The surface this binder covers is a mixed one: a loop rich in glycine and arginine, strands that offer aromatic and acidic side chains, and acidic residues on neighbouring helices. It belongs to a cysteine-rich CPCC domain-containing protein from Methylorubrum, and the sequence shown may be only one domain of it.

Target sequence: MDTDSSRADHSCPCCRCLTLDERGRFEIGPVCFWEDDGQDDRDADIVRGGPNRGLSLTEARRNYATCGAADPIDLPHVRPPTASER

The binder is an antibody Fv, with a heavy variable chain (HC) and a light variable chain (LC). Residues are numbered sequentially along each chain.

Starting binder, HC then LC: VH: EVQLVESGGGLVQPGGSLRLSCAASGFTFSTYEMNWVRQAPGKGLEWVSYISAFSLSTYYADSVKGRFTISRDNAKNSLYLQMNSLRAEDTAVYYCARDEMRDAGTKSPYFFEYWGQGTLVTVSS VL: DIVMTQSPLSLPVTPGEPASISCRSSQSLDYYNGGSFLDWYLQKPGQSPQLLIYLASKRYSGVPDRFSGSGSGTDFTLKISRVEAEDVGVYYCMQDVGPRTFGQGTRLEIK

The two are predicted to dock like this:
């Protein structure tokens, strides 16, 4: 394995796993499938209407805690985090 | 062949209500996200509302929030827009538009690949 | 809402000549891995809109190669290398970073 050209340095704001290369660039984290539109704790209650449509970060966090995905429709696509992603 | 056919448009007074329908065929309707987009006469396009593939979430433009309700009946391959408290500025041709099917492993870019022919709603005294 | 501004709003063109349409957004549309959430649609007279370009530069299936899209950040361009009579209509850009919004439209006409 090379020296980490694919290593994620940032936590997904939904699942808190180290799955993102950069914040706010619409990267989809593989653990929870949240598409990172740049929301964080300060604006988590806001529904932005972009790639996550009618889903706020607050609701996505609740869904992840309950069923394992930011949006239950994405359950077939998610996976558990690896040790290095926790 | 993918087809989307809107109906239910017509003339209505301000404050009135109208329900639009979009009949879908030629694809597995239940797996696609759907939208309404409108175009006032002689004007540009305005997105109105979105509904997820399994009716799990909806989202609305600020201009219609609280007045319009998007819904779907997957058993009937139909998309609906309930429009209440109509205003003159709601006068437009209303299109239903198919979003992309969610791809396994990605939320690929969403674009409106297929559109219906539109149905005209006129809000006038 | 993200404001999309097109120019020109009216574009008379001689057949066979190139055409260029600008679209600017009030904030960056750039996506992870180098794309941008910017699409181009054409609405021909009396028709529903049809997709031409997605992710700023990718031609939708069946779109002739005389159409090309370019740009990143907040600045995007649609070019038609040689305008043909069937290219007449109104061109719209659309963003999908926030709630979808369209530019005002650019009416391309044959002069």
């Amino acid at each position: 394995m090379d020296t980490d050209s694919s290593r994620a340095d940032h936590s997904c704001p939904c699942c808190r796993c180290l799955t993102l290369d950069e914040r706010g660039r619409f990267e989809i984290g593989p653990v929870c499938f949240w598409e990172d539109d740049g929301q964080d704790d300060r604006d988590a209650d806001i529904v932005r209407g972009g790639p996550n449509r009618g889903l706020s970060l607050t609701e996505a966090r609740r869904n992840y805690a309950t069923c394992g995905a930011a949006d239950p429709i994405d359950l077939p696509h998610v996976r558990p985090p690896t040790a290095s992603e926790r | 062949e993918v087809q989307l056919v809107e109906s239910g448009g017509g003339l209505v007074q301000p404050g009135g209500s109208l329900r639009l329908s979009c009949a879908a065929s030629g694809f597995t309707f239940s797996t696609y996200e759907m939208n309404w987009v409108r175009q006032a006469p002689g004007k540009g396009l305005e997105w109105v509302s979105y509904i997820s593939a399994f009716s799990l979430s909806t989202y609305y433009a600020d201009s219609v929030k609280g007045r319009f309700t998007i819904s779907r009946d997957n058993a009937k391959n139909s998309l609906y827009l309930q429009m209440n408290s109509l205003r003159a500025e709601d006068t437009a041709v209303y299109y239903c538009a198919r979003d992309e099917m969610r791809d396994a492993g990605t939320k690929s870019p969403y674009f409106f690949e297929y559109w219906g022919q539109g149905t005209l709603v006129t809000v006038s005294s | 809402d993200i404001v999309m501004t097109q120019s020109p709003l009216s574009l008379p063109v001689t057949p066979g000549e190139p055409a260029s349409i600008s679209c600017r957004s009030s904030q960056s549309l750039d996506y992870y891995n180098g794309g941008s959430f910017l699409d181009w649609y054409l609405q021909k007279p009396g028709q529903s809109p049809q997709l031409l370009i997605y992710l700023a530069s990718k031609r939708y299936s069946g779109v002739p190669d005389r159409f090309s899209g370019s740009g990143s950040g907040t600045d995007f361009t649609l070019k038609i290398s040689r305008v043909e009579a069937e290219d007449v209509g109104v061109y719209y850009c659309m963003q999908d970073v926030g709630p979808r919004t369209f530019g005002q439209g650019t009416r391309l006409e044959i002069k």

Structures and outcomes alike are computed, not measured: with no lab data, each effect is called from how a structure prediction model scores the interface.

In the starting model, HC Tyr50 and Tyr110 rest against target Arg53, and HC Tyr59 covers Val47 and Gly49. HC Arg102 pairs with the acids Asp71 and Asp74. On the light chain, Tyr31, Phe37 and Val97 gather around target Phe26, while Asp96 forms a salt bridge with Arg53.

## HC Asp99Glu, LC Val97Tyr

Is the mutant with HC Asp99Glu and LC Val97Tyr predicted to be a stronger binder than the best design so far, here the starting one?

No, it is predicted to be weaker, and the starting design stays. HC Asp99, in CDR3, has only slight contact with target Arg53; LC Val97, also in CDR3, sits against target Phe26. The model finds no reliable placement for the mutant, so its new contacts are unknown. Both edits are mild on paper, and the old contacts don't explain the drop.

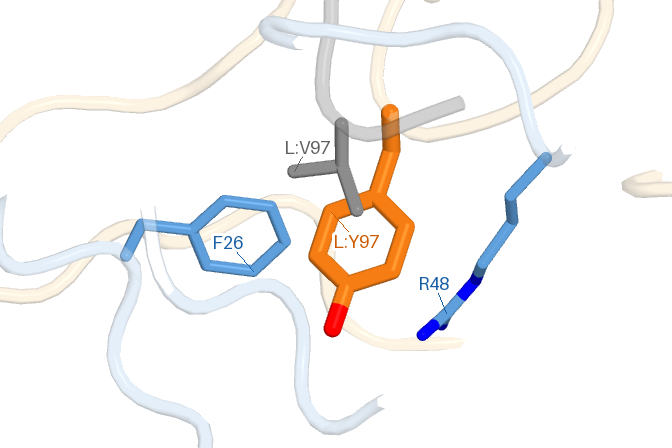
LC Val97Tyr, old side chain gray and new one orange, with target Phe26 and Arg48 in blue. These views use one predicted model apiece and draw its polar contacts as dashes; some don't hold up in repeat predictions, and the text doesn't count them.

## HC Ser57Arg, HC Ala104Pro, HC Tyr110Asn

True or false: compared with the best design so far, HC Ser57Arg, Ala104Pro and Tyr110Asn together change predicted binding to the target very little.

False; predicted binding improves, and this mutant becomes the best design so far. In CDR2, Ser57 only grazes target Gly54, whereas Arg57 lies along Gly54, Leu55 and Glu59 and forms salt bridges with Glu59 and Asp71. In CDR3, Pro104 rests on target Phe33 and His77, and Asn110 keeps Tyr110's contact with Arg53. HC Arg102 trades its salt bridge with Asp74 for one with Glu35. A positive charge facing two target acids probably helps, though the three edits aren't separated.

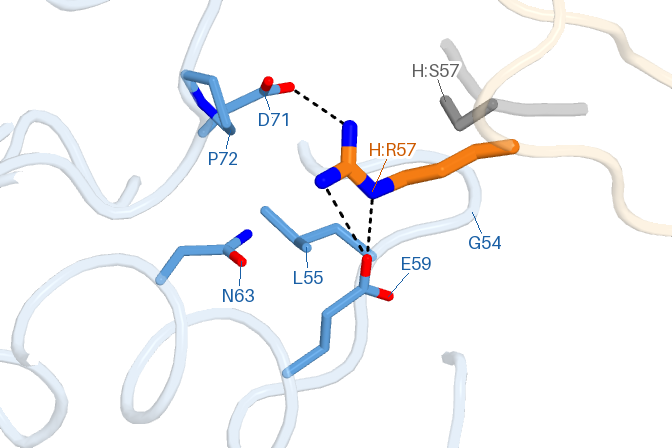
HC Ser57Arg, with target Gly54, Leu55, Glu59, Asn63, Asp71 and Pro72.

## HC Tyr59Trp, LC Asp30Arg, LC Pro99Ile

Do HC Tyr59Trp, LC Asp30Arg and LC Pro99Ile undermine what the best design so far already does well against the target?

Yes, the prediction is that they undermine it badly, so none is kept. HC Tyr59, in CDR2, covers target Val47 and Gly49. LC Asp30, in CDR1, lies near Arg25 and Phe26, and LC Pro99, in CDR3, lightly meets Arg48, Gly49 and Gly50. No dependable pose emerges for the mutant. One likely cost is at LC 30, where the edit removes a negative charge close to target Arg25 and puts a positive one there.

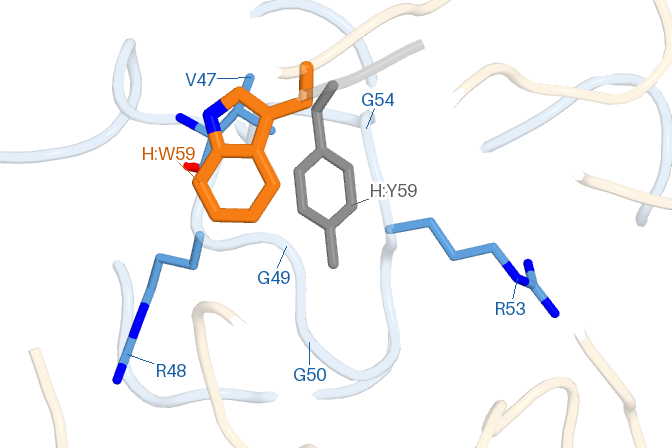
HC Tyr59Trp, with target Val47, Arg48, Gly49, Gly50, Arg53 and Gly54.

## HC Tyr50Ser, LC Tyr32His, LC Val97Trp

Would HC Tyr50Ser, LC Tyr32His and LC Val97Trp hurt how this binder is predicted to stick to the target?

Yes, they're predicted to hurt a great deal, and the best design so far is unchanged. HC Tyr50, in CDR2, rests on target Arg53. LC Tyr32, in CDR1, hydrogen-bonds Asp21, touches Arg25 and Glu27, and shares a backbone-to-backbone hydrogen bond with Arg25. LC Val97 sits on Phe26. The mutant's own contacts can't be read with any trust. Serine is probably too small to replace the tyrosine ring beside Arg53, but the blame can't be divided among the three.

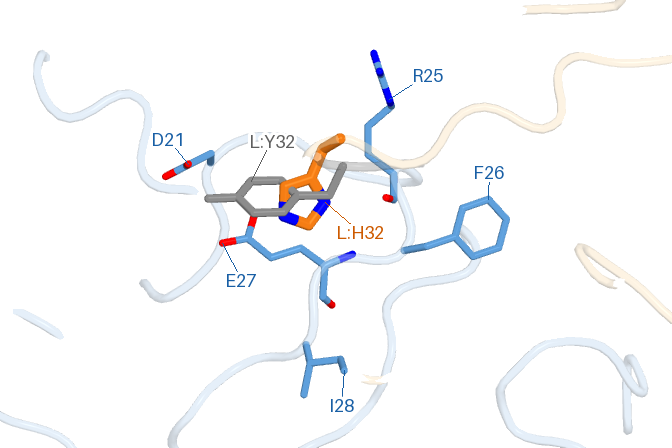
LC Tyr32His, laid onto the earlier design's pose, with target Asp21, Arg25, Phe26, Glu27 and Ile28.

## HC Arg57Glu, LC Val97Ile, LC Gly98Leu

Is the mutant with HC Arg57Glu, LC Val97Ile and LC Gly98Leu predicted to be a stronger binder than the best design so far?

No, it is predicted to be far weaker, and it is dropped. HC Arg57 holds salt bridges with target Glu59 and Asp71. LC Val97 meets Phe26, and its CDR3 neighbour Gly98 lies lightly against Arg48, Gly49 and Gly50. The modelled pose is too uncertain to show what replaces these. Glu57 would bring a negative charge to two target acids, so repulsion is a plausible part of the loss.

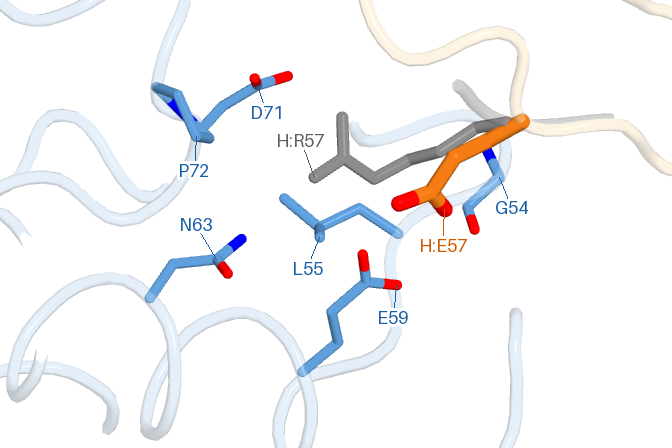
HC Arg57Glu, laid onto the earlier design's pose, with target Gly54, Leu55, Glu59, Asn63, Asp71 and Pro72.

## HC Glu33Asp, HC Ala53Gly, LC Tyr32Arg

True or false: compared with the best design so far, HC Glu33Asp, HC Ala53Gly and LC Tyr32Arg change predicted binding to the target very little.

False; predicted binding improves, and all three edits are carried forward. HC 33, in CDR1, goes from slight contact with target Arg53 to none that is steady, and HC 53, in CDR2, has none before or after. LC 32 changes most. Arg32 gives up Tyr32's contacts with Asp21 but keeps the backbone hydrogen bond with Arg25. Its side chain hydrogen-bonds the backbone of Phe26, lies against Glu27 and Ile28, and forms a salt bridge with Glu35. A positive side chain plausibly suits this acidic stretch.

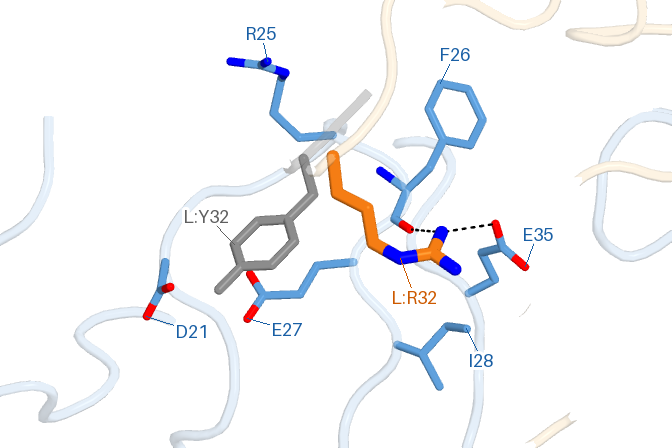
LC Tyr32Arg, with target Asp21, Arg25, Phe26, Glu27, Ile28 and Glu35.

## HC Phe54Leu, HC Tyr59Arg, HC Pro104Tyr

Do HC Phe54Leu, Tyr59Arg and Pro104Tyr undermine what the best design so far already does well against the target?

Yes, by a wide margin in the prediction, and the best design so far stands. In CDR2, Phe54 lies on target Ile73 and Tyr59 on Val47 and Gly49; in CDR3, Pro104 lies on His77. The model offers no firm placement for the replacements. Leucine has less surface than phenylalanine to lay on Ile73, which may contribute, but three contact positions change at once.

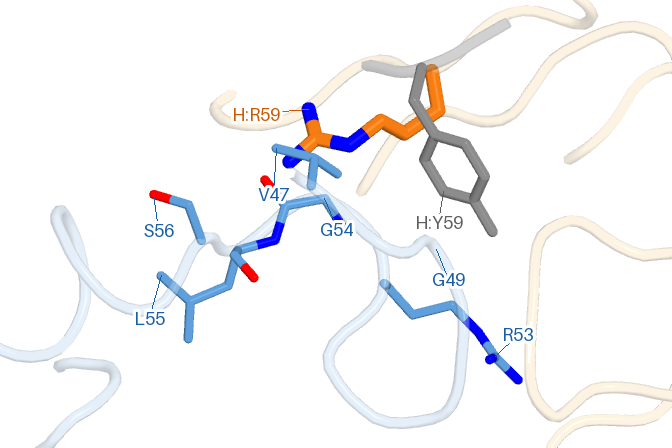
HC Tyr59Arg, laid onto the earlier design's pose, with target Val47, Gly49, Arg53, Gly54, Leu55 and Ser56.

## HC Leu56Ser, LC Asp96Gly

Would HC Leu56Ser and LC Asp96Gly hurt how this binder is predicted to stick to the target?

No, they should actually help, according to the prediction, and both are kept. HC 56, in CDR2, has no steady target contact with either residue. LC Asp96, in CDR3, loses its salt bridge with target Arg53, and Gly96 only skims Gly50 and Pro51. Meanwhile HC Asp33 gains a salt bridge with Arg53, HC Asp99 leans on the same arginine, and HC Tyr50 reaches Gly54. The likely reason the loss is tolerated is that another acid now answers Arg53's charge.

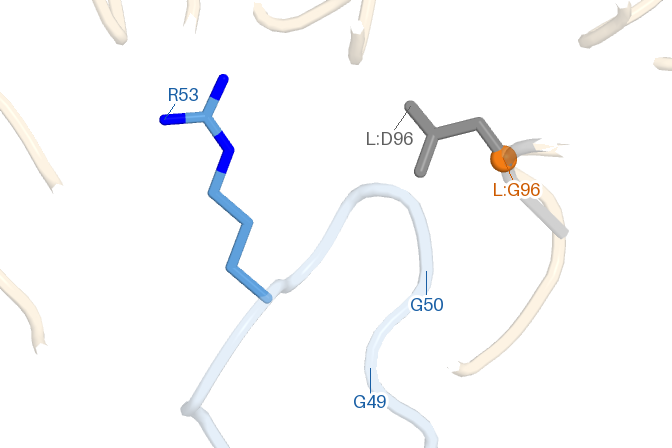
LC Asp96Gly, with target Gly49, Gly50 and Arg53.

## HC Asp33Glu, LC Arg32Phe, LC Phe37Arg

Is the mutant with HC Asp33Glu, LC Arg32Phe and LC Phe37Arg predicted to be a stronger binder than the best design so far?

No, it is predicted to be much weaker, and nothing is carried forward. HC Glu33 keeps the salt bridge with target Arg53. LC Phe32 loses the side-chain hydrogen bond to Phe26's backbone and the salt bridge with Glu35. LC Arg37, also in CDR1, picks up a salt bridge with Glu35 but gives up Phe37's contacts with Phe26 and Pro51. Since the pairing with Glu35 moves rather than vanishes, the lost nonpolar contact at LC 37 may matter more.

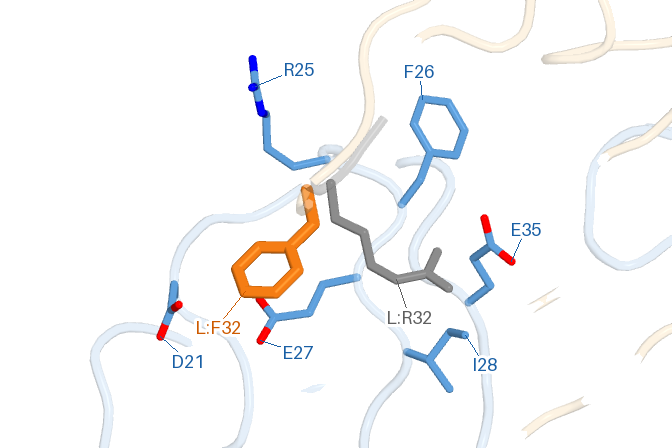
LC Arg32Phe, with target Asp21, Arg25, Phe26, Glu27, Ile28 and Glu35.

## HC Asp99Glu, HC Asp103Gly, LC Asp30Leu

True or false: compared with the best design so far, HC Asp99Glu, HC Asp103Gly and LC Asp30Leu change predicted binding to the target very little.

False; predicted binding deteriorates sharply, and the edits are discarded. HC Glu99 keeps a salt bridge with target Arg53 but loses Asp99's close packing there. HC 103, in CDR3, has no steady contact either way, and LC Leu30 retains only a faint touch on Phe26. Nearby, HC Glu100 loses its backbone hydrogen bond to Arg53, Asn110 its hydrogen bond to Arg53, and Pro104 its contact with His77. Glutamate has the same charge as aspartate but is longer, which may fit poorly beside Arg53.

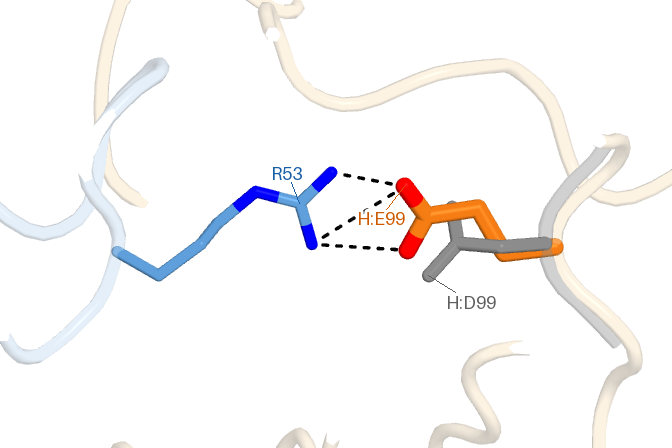
HC Asp99Glu, the old binder laid onto the new pose, with target Arg53.

## HC Arg57Ser, HC Asp103Gly, LC Val97Tyr

Do HC Arg57Ser, HC Asp103Gly and LC Val97Tyr undermine what the best design so far already does well against the target?

Yes, the predicted damage is large, and the best design so far remains. HC Arg57 supplies salt bridges with target Glu59 and Asp71, HC Asp103 makes no steady contact, and LC Val97 meets Phe26. The mutant's placement is too doubtful to list new contacts. Serine carries no charge to pair with the two acids, a probable though not isolated cause.

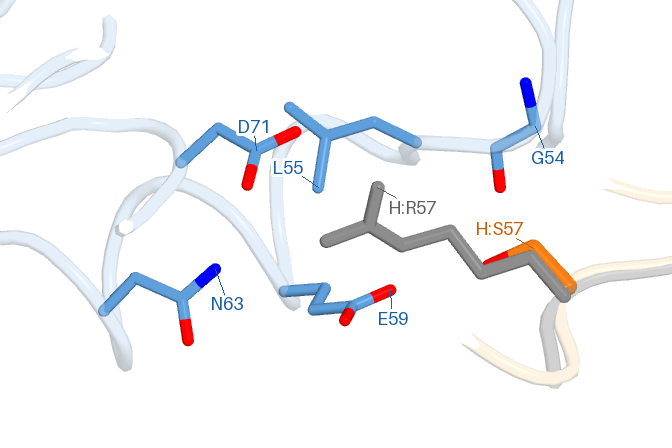
HC Arg57Ser, laid onto the earlier design's pose, with target Gly54, Leu55, Glu59, Asn63 and Asp71.

## LC Val97Trp, LC Gly98Tyr

Would LC Val97Trp and LC Gly98Tyr hurt how this binder is predicted to stick to the target?

No, the prediction is that they help, and both are carried forward. Val97 meets only target Phe26; Trp97 keeps that and adds Arg48, Gly49, Gly50 and Pro51. Gly98 has slight contacts, while Tyr98 covers Val47, Arg48, Gly49 and Arg53 and shares a backbone-to-backbone hydrogen bond with Arg48. LC Tyr31 also gains a hydrogen bond to Glu35. HC Tyr59 loses Gly49, and LC Arg32 its backbone bond with Arg25. Two large aromatic side chains probably help by covering more of the loop, but their shares can't be separated.

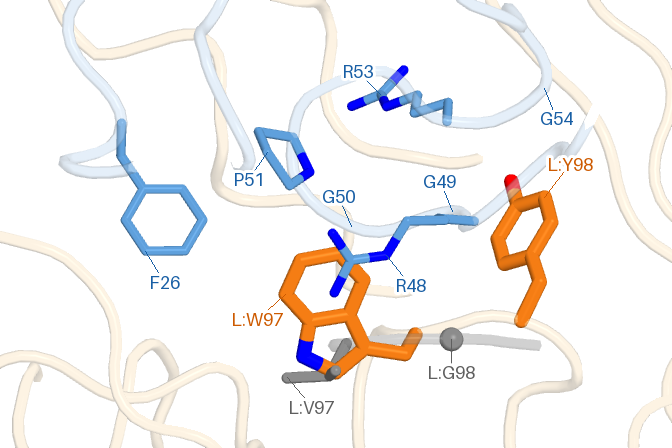
LC Val97Trp and Gly98Tyr, the old binder laid onto the new pose, with target Phe26, Arg48, Gly49, Gly50, Pro51, Arg53 and Gly54.

## HC Arg57Ile, HC Tyr59Ile, HC Pro104Met

Is the mutant with HC Arg57Ile, Tyr59Ile and Pro104Met predicted to be a stronger binder than the best design so far?

No, it is predicted to be far weaker, and it is set aside. Ile57 still touches target Gly54, Leu55 and Glu59 but loses both salt bridges. Ile59 still meets Val47, and Met104 keeps His77 but loses Phe33. LC Phe37 also loses Phe26. With so much contact retained at HC 57, the missing charge is a reasonable suspect.

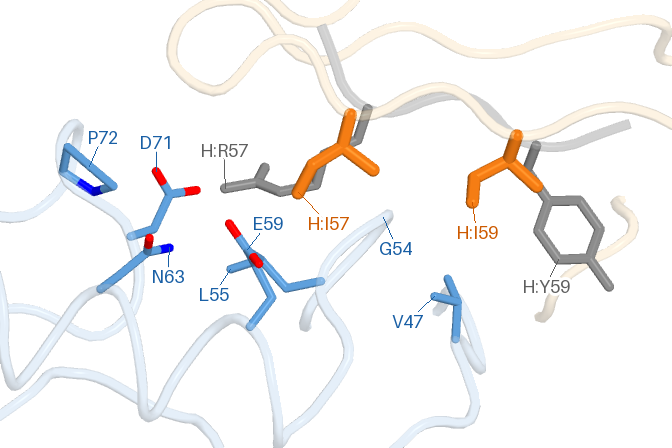
HC Arg57Ile and Tyr59Ile, with target Val47, Gly54, Leu55, Glu59, Asn63, Asp71 and Pro72.

## HC Asp99Glu, LC Tyr98Gly

True or false: compared with the best design so far, HC Asp99Glu and LC Tyr98Gly change predicted binding to the target very little.

False; predicted binding deteriorates by a large margin, and neither edit is kept. HC Asp99 rests on target Arg53, and LC Tyr98 covers Val47, Arg48, Gly49 and Arg53. The new pose isn't trustworthy enough to read. Glycine has no side chain to replace the tyrosine's cover, so that loss likely contributes.

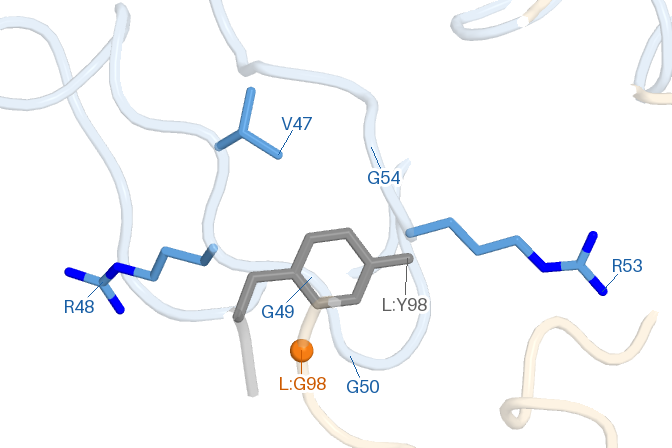
LC Tyr98Gly, with target Val47, Arg48, Gly49, Gly50, Arg53 and Gly54.

## HC Arg57Ser, LC Trp97Tyr

Do HC Arg57Ser and LC Trp97Tyr undermine what the best design so far already does well against the target?

Yes, they are predicted to undermine it plainly, and the design is left as it was. HC Ser57 keeps only faint contact with target Gly54 and Glu59, without the salt bridges. LC Tyr97 retains Gly50 but loses Phe26, Arg48, Gly49 and Pro51. LC Tyr98 gains Gly54, while LC Phe37 loses Phe26. The smaller ring at LC 97 probably covers too little, alongside the lost charge at HC 57.

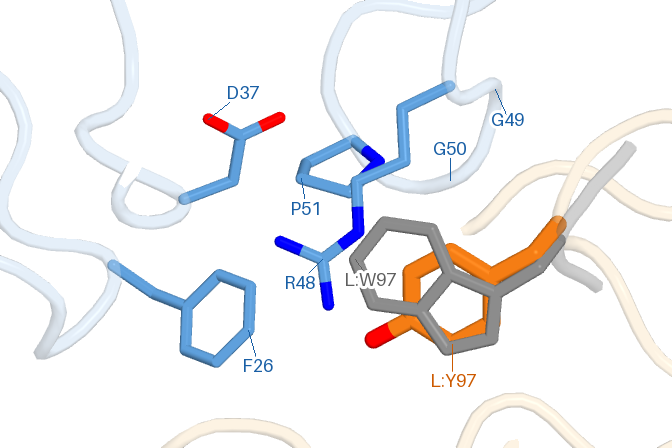
LC Trp97Tyr, with target Phe26, Asp37, Arg48, Gly49, Gly50 and Pro51.

## The overall best and what this target wants

The overall best is the mutant that brought in LC Trp97 and Tyr98 on top of the earlier kept edits. It is predicted to be far better than the start, with a confidently modelled interface.

Final design, HC then LC: VH: EVQLVESGGGLVQPGGSLRLSCAASGFTFSTYDMNWVRQAPGKGLEWVSYISGFSSRTYYADSVKGRFTISRDNAKNSLYLQMNSLRAEDTAVYYCARDEMRDPGTKSPNFFEYWGQGTLVTVSS VL: DIVMTQSPLSLPVTPGEPASISCRSSQSLDYRNGGSFLDWYLQKPGQSPQLLIYLASKRYSGVPDRFSGSGSGTDFTLKISRVEAEDVGVYYCMQGWYPRTFGQGTRLEIK

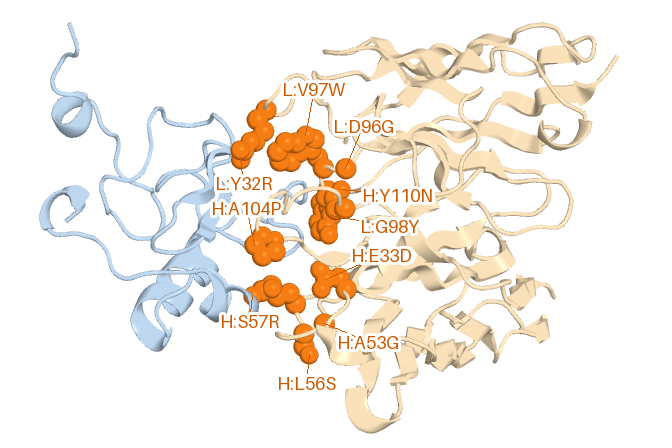
The whole final complex, target pale blue and binder pale orange, with side chains that differ from the start as orange spheres.

The predictions favor a binder that matches this surface patch by patch. Most edits were tested in company, so these lessons are leanings.

Target Glu59 and Asp71 want a positive side chain, which HC Arg57 supplies; glutamate, serine and isoleucine there all appear in weaker predicted mutants. LC Arg32 suits the stretch from Phe26 to Glu35, where histidine and phenylalanine fare poorly in combination.

Target Arg53 wants acids and aromatic rings around it: HC Asp33, Asp99 and Tyr50. Keep HC 99 as aspartate, since every mutant with glutamate there is predicted to be worse. LC Asp96, by contrast, can give way to glycine when HC Asp33 takes over the pairing.

The loop from Val47 to Pro51 favors broad aromatic cover from LC Trp97 and Tyr98 together. Tyrosine or isoleucine at LC 97, and leucine or a return to glycine at LC 98, go with weaker predictions. Tryptophan at 97 without Tyr98 also fails, though beside two other edits.

Keep HC Tyr59 by Val47, where tryptophan, arginine and isoleucine all accompany large losses. HC Phe54, HC Pro104 and LC Phe37 also look worth keeping for their nonpolar contacts. Above all, avoid negative charge near Glu59 and Asp71, and avoid trading LC Asp30, close to Arg25, for arginine or leucine.